Researcher: This site on a Bacteroidota zinc/iron-chelating domain-containing protein mixes hydrophobic patches with charged residues. How does a 68-residue minibinder cover the first while accommodating the second?

Target: MPHTAYETNLQTIAVAATEKEEENDHFMRSLRHYDGAMLDEMAHRVYEDVNAAIDCTTCGNCCKTLVVNITSPEIERLAVFMQMEEAALRDKYIEESLAGNCFINSIPCHFLSGTSCSIYTERFTECRDFPHLHKPGFRERFLGTLLHYGSCPIIYNTVEQMKKELNFTE

Starting binder: MSREELDEILDEFAEVYELLRKRRSSRRRRELRNFVFLYDFFFYYGPDDEEARRRVREGLEELRERLA

Here is the predicted structure of the unmutated complex.
Amino acid sequence: MPHTAYETNLQTIAVAATEKEEENDHFMRSLRHYDGAMLDEMAHRVYEDVNAAIDCTTCGNCCKTLVVNITSPEIERLAVFMQMEEAALRDKYIEESLAGNCFINSIPCHFLSGTSCSIYTERFTECRDFPHLHKPGFRERFLGTLLHYGSCPIIYNTVEQMKKELNFTE
Amino acid sequence: MSREELDEILDEFAEVYELLRKRRSSRRRRELRNFVFLYDFFFYYGPDDEEARRRVREGLEELRERLA
């Protein structure tokens, strides 16, 4: 059997996140010691490796837990896709914050089917960009990354591999 | 937006997050959901949109008051 490099068991990851809360806080603070561009290059490479090895369509946990922002053009497209009047779609599927921002009003997401998104090729922009580990600013985004550490195998394993690459010691 | 502005708002997020962690209440699920929303919204819109940044700060203040 080839070596299994990554943890994908959701229960194990959730327990680890609780156990490693102090460790992860220390790791987050330690990131200020490094050059931001160097962190970004490392994170992008590590993320690419982890993302290639973990099939999100077998997990589905972000669709069960993520708050999904959606824009007016995306609402219009969804209305066409679902063959609904836009006003009816907004009333049924969309919640608007006090600040006027729109998001899908259900957790789990309405489009979760089993462990995969029923509209995967038409995913909303926020779902396409999640977990944002391909973007610059790894250090600045890291609190947000940790918010999902206990629920996303891609984030969990990327962070754990970053600790190894940086020779982080608790 | 300036580096100083970014650092300030990240510090504000960190302060509110610590309040959420200290509460340990299962009834804080809504407040954590609001926090995650504001964080993701900030990184999605905030770097290029001053109004978005203002909305984020207003939301954080509302959360801080509810957690007080």

Modeller: Initially through its second helix, flanked by the first and third. All structures and outcomes here are computed, not measured. Each variant modifies the reference, the best design so far, and is compared with it.

Researcher: Binder F13, in helix 1, grazes target L143, and F43, in helix 2, rests on target R141. Is F13M+F43M predicted to bind worse?

Modeller: Yes, worse. No reliable pose emerges, so contacts cannot explain why.

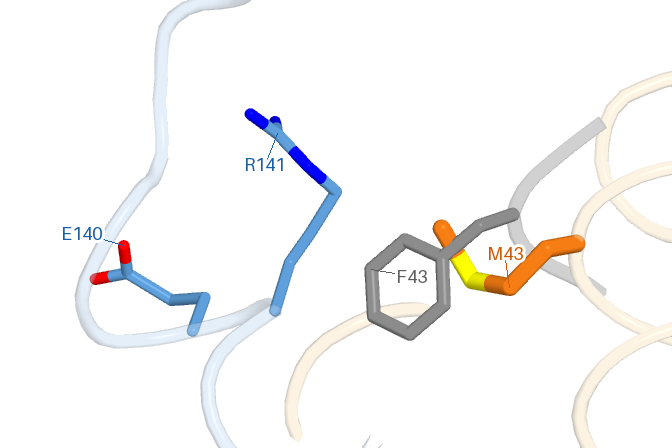
F43M is shown near target E140 and R141, with the old side chain gray, the new orange and target residues blue. The close-ups each come from a single predicted structure, whose polar contacts are dashed; only those that persist from model to model count as bonds in the text.

Researcher: F13A+F35K changes F13 again, plus helix 2's F35, which covers target L143 and L147. Is predicted binding up, down or flat?

Modeller: Far down, with no dependable pose. A charge beside two leucines is plausibly costly, but so might be losing binder F13.

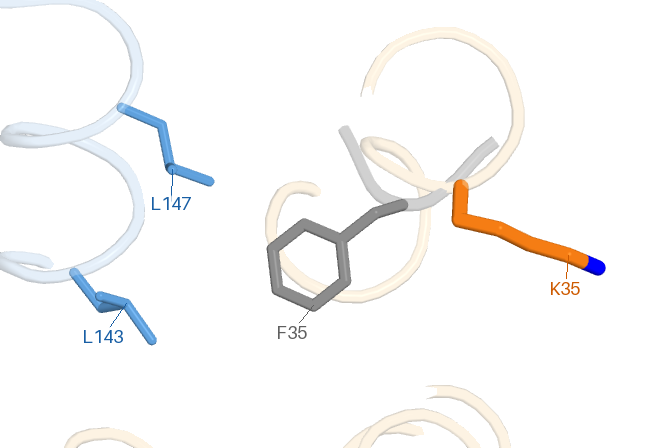
F35K is shown with target L143 and L147.

Researcher: In helix 2, F37 contacts target V67, N69, S97, N101 and F103, and Y45 meets target T71. Is F37V+Y45Q predicted to bind more strongly?

Modeller: Yes, and it becomes the reference. Binder V37's backbone hydrogen-bonds to target N69, while Q45 bonds to target E126 and the N69 backbone. Smaller side chains may let these polar groups meet.

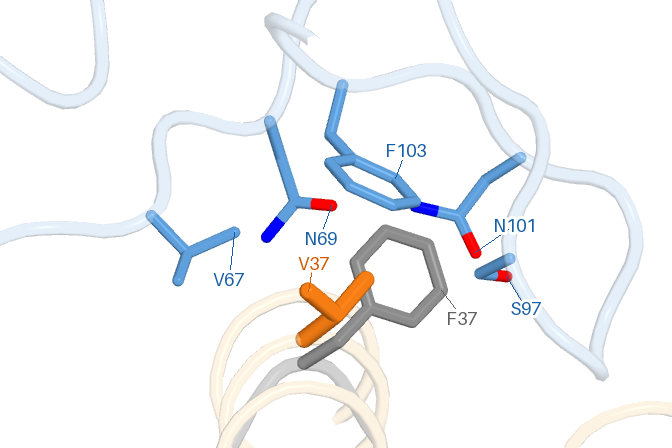
F37V appears among target V67, N69, S97, N101 and F103.

Researcher: On that helix, N34 touches target L98, and D40 lies near target E126. Is N34Q+D40N expected to bind worse?

Modeller: No, better, so both carry forward. Binder Q34 hydrogen-bonds to target L98's backbone, and N40 to target E126. Longer reach and relief of acid-acid repulsion could each contribute.

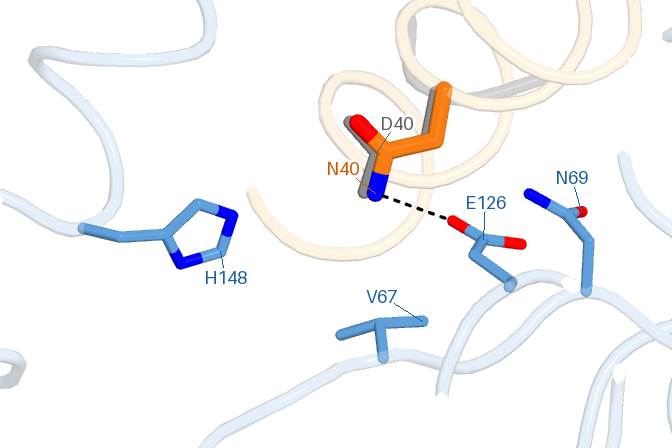
D40N appears with target V67, N69, E126 and H148.

Researcher: Binder F13 still grazes target L143, and Q45 now only brushes target N69, I70, T71 and E126. Up, down or flat for F13K+Q45N?

Modeller: Predicted binding is sharply down, without a trustworthy pose. F13 may support the binder's own fold, though its effect isn't isolated.

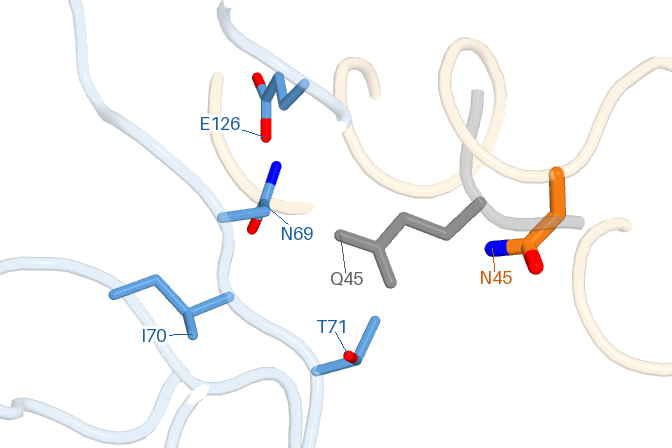
Q45N is shown beside target N69, I70, T71 and E126.

Researcher: In helix 1, Y17 covers target L143 and L147, and R21 meets target E21. Is Y17H+R21I predicted to bind more strongly?

Modeller: No, it appears comparable, and the reference stays. Binder H17 retains target L143 while I21 has no stable contact, suggesting some tolerance here.

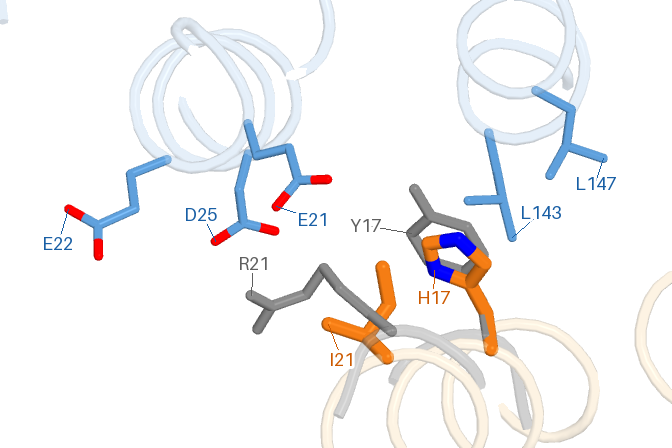
Y17H+R21I appears with target E21, E22, D25, L143 and L147.

Researcher: Binder E18 sits near the like-charged target D25, and helix 3's R55 touches target A99. Is E18Y+R55F expected to bind worse?

Modeller: No, about equally, so neither is kept. Each ring lies against the old residue's partner, but binder Q34 loses target L98. Gains and losses may cancel.

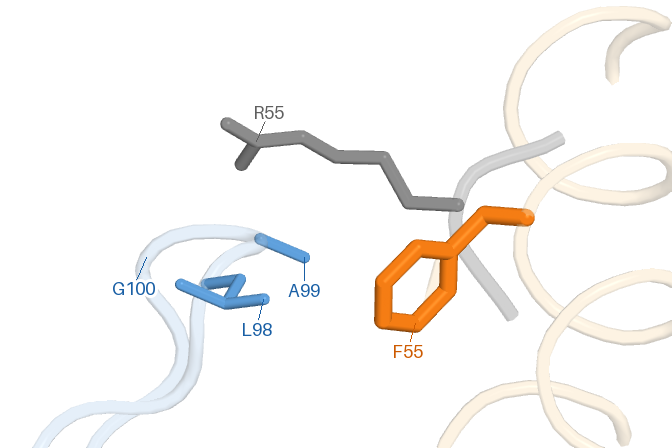
R55F is shown with target L98, A99 and G100.

Researcher: Y17F+R55Y changes the binder residues on target L143, L147 and A99. Is the prediction up, down or flat?

Modeller: Far down. Both rings keep those contacts, which leaves the drop locally unexplained. Lost hydrogen bonds from binder Q34 and V37 to target L98 and N69 may contribute.

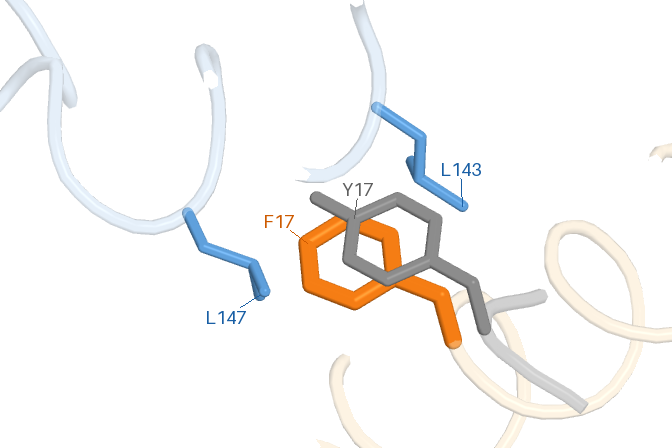
Y17F appears beside target L143 and L147.

Researcher: Binder Y17 covers those two leucines, while helix 2's Y39 contacts target L143 and G144 and hydrogen-bonds to the R141 and G144 backbones. Is Y17N+Y39L predicted to bind more strongly?

Modeller: No, more weakly. The pose shifts, binder N17 disengages, and L39 settles on target L143 and L147. This patch may need rings to seat the binder.

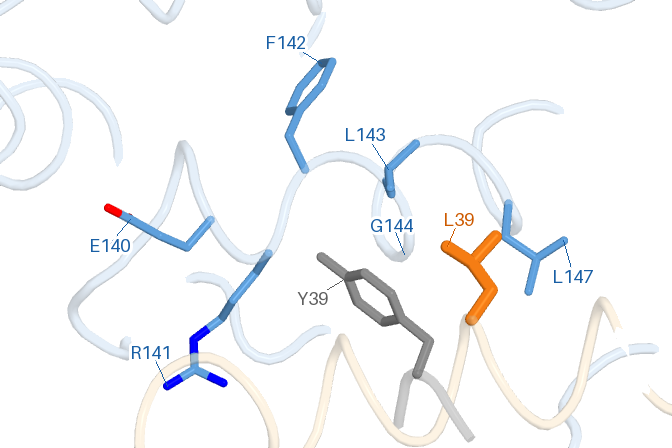
Y39L is shown with target E140 through G144 and L147.

Researcher: Take binder E18, near target D25, and Y39, with those backbone bonds. Is E18F+Y39F expected to bind worse?

Modeller: No, better, making a new reference. Binder F18 lies against target D25, which gains a salt bridge from binder R21, and F39 rests on target R141, L143 and G144. Removing repulsion may help, and the tyrosine hydroxyl seems dispensable.

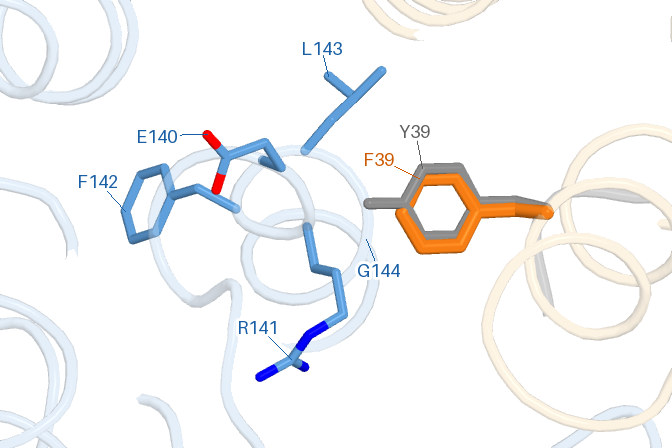
Y39F appears with target E140 through G144.

Researcher: Binder L10 touches target E140, R21 pairs with target E21 and D25, N40 bonds to target E126, and Y44 contacts target H132, K135 and R141. Up, down or flat for L10F+R21E+N40H+Y44Q?

Modeller: Far down in the prediction. In a shifted pose, binder F10 meets target L143, H40 meets target V67 and L147, and Q44 bonds to target E126 and V67's backbone. Binder E21 makes no lasting contact. Reversing a charge beside acids is one of several possible causes.

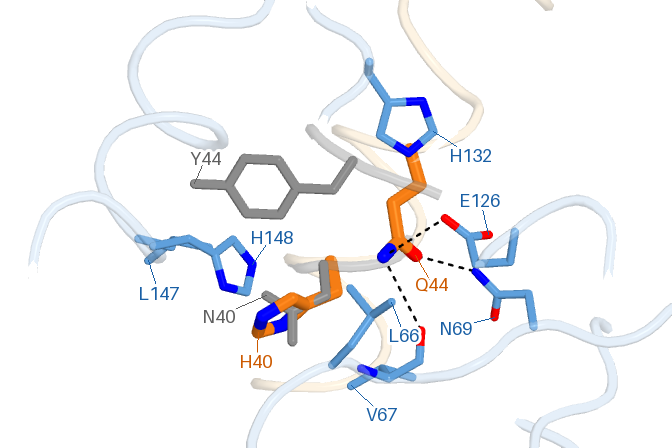
Y44Q+N40H is shown with the old binder overlaid on the new pose, near target V67, E126, H132 and L147.

Researcher: Binder Y17 covers target L143 and L147, and V37 nestles against target V67, S97 and F103. Is Y17W+V37Q predicted to bind more strongly?

Modeller: No, much more weakly. Packing persists, and binder Q37 trades its backbone bond for side-chain bonds to target N69 and N101. The contacts offer no clear explanation.

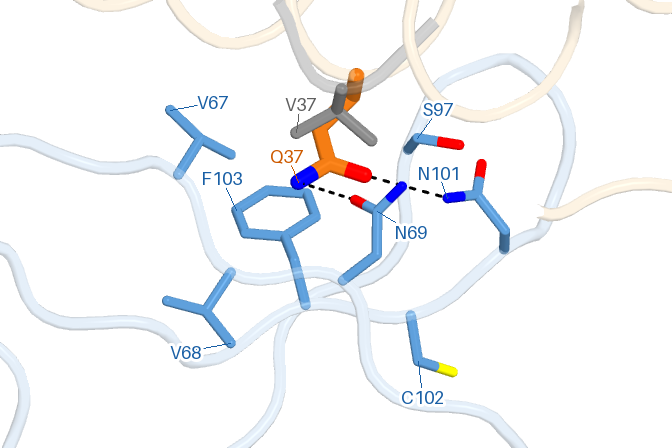
V37Q appears among target V67, N69, S97, N101 and F103.

Researcher: Binder F13 and helix 3's R66 only skim target L143 and L98, respectively. Is F13W+R66D expected to bind worse?

Modeller: Yes, worse. Binder W13 still skims, D66 has no stable contact, and salt bridges to target E140 and E21 disappear, suggesting an indirect effect through the fold.

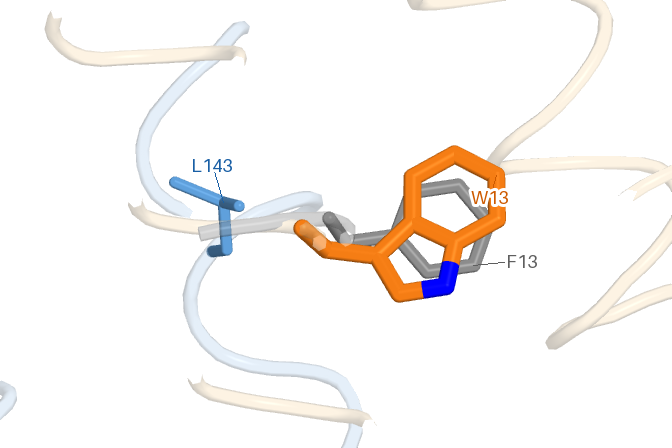
F13W is shown beside target L143.

Researcher: Binder F39 contacts target R141, L143 and G144, and F43 shares R141. Binder loop residue P47 lacks a regular partner, and helix 3's G59 brushes target L98. Up, down or flat for F39W+F43M+P47K+G59A?

Modeller: Predicted binding is up, and all four are kept. Binder W39 and M43 retain those partners, K47 stays free, and A59 packs against target L98 and A99. A broader ring or alanine's helix preference could help, but neither is isolated.

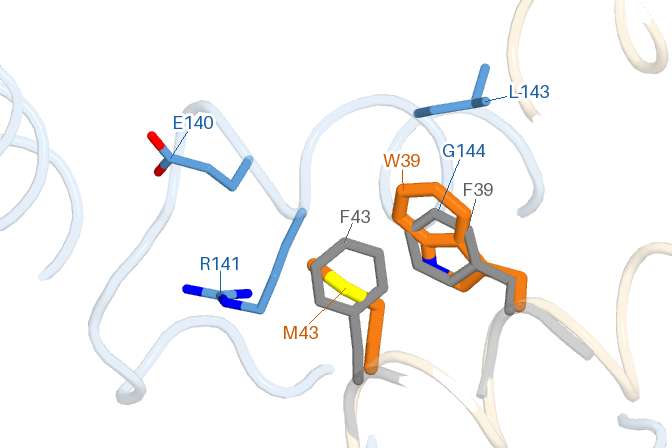
F39W+F43M appears with target E140, R141, L143 and G144.

Researcher: Binder L10 touches target E140, while helix 2's R33 contacts target V67 and F103 and pairs with E95. Is L10P+R33F predicted to bind more strongly?

Modeller: No, far more weakly. Binder P10 loses contact, and F33 meets target V67 and I107 without the salt bridge. Proline probably disrupts helix 1, though either change could matter.

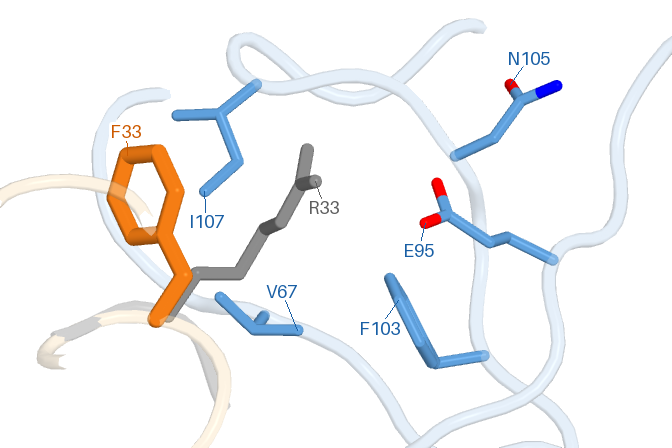
R33F is shown with target V67, E95, F103, N105 and I107.

Researcher: Binder R33 has those same partners, and loop residue S25 has no persistent one. Is S25G+R33K expected to bind worse?

Modeller: No, about equally, so the reference stands. Binder K33 keeps target V67 and F103 but loses E95, suggesting that salt bridge is optional.

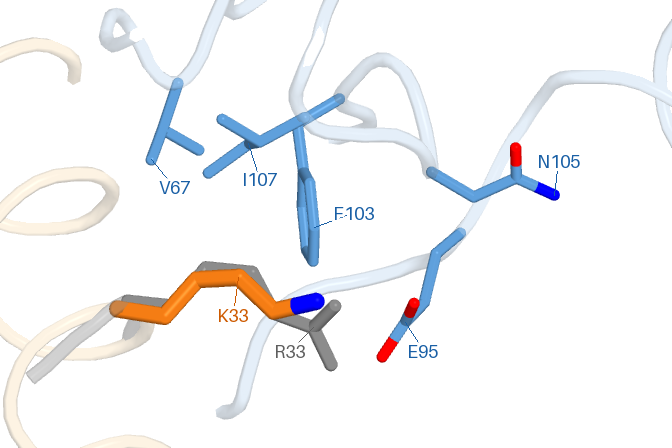
R33K appears with target V67, E95, F103, N105 and I107.

Researcher: Which design is best overall?

Modeller: The one carrying E18F+N34Q+F37V+Y39W+D40N+F43M+Y45Q+P47K+G59A. It is predicted to bind far better than the start, with a confidently modelled interface.

Its sequence: MSREELDEILDEFAEVYFLLRKRRSSRRRRELRQFVVLWNFFMYQGKDDEEARRRVREALEELRERLA

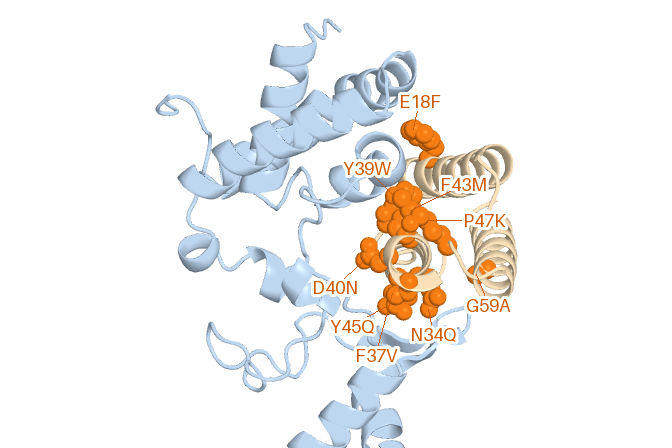
The final complex shows the target pale blue, the binder pale orange and changed side chains as orange spheres.

Researcher: What does this target want from a binder?

Modeller: The predictions favor rings at binder 17, 35 and 39 over target L143, G144 and L147, and compact valine at 37 against target V67 and F103. They favor neutral amides at binder 34 and 40, bonding to target L98's backbone and E126, and alanine at 59 beside target L98 and A99. Near target E21 and D25, they favor phenylalanine at binder 18 with arginine retained at 21.

They disfavor acids facing the target's acids, charge on its leucine patch, proline within helix 1, and replacing binder F13 despite its faint contact. Because changes always came together, each single-position preference remains an inference.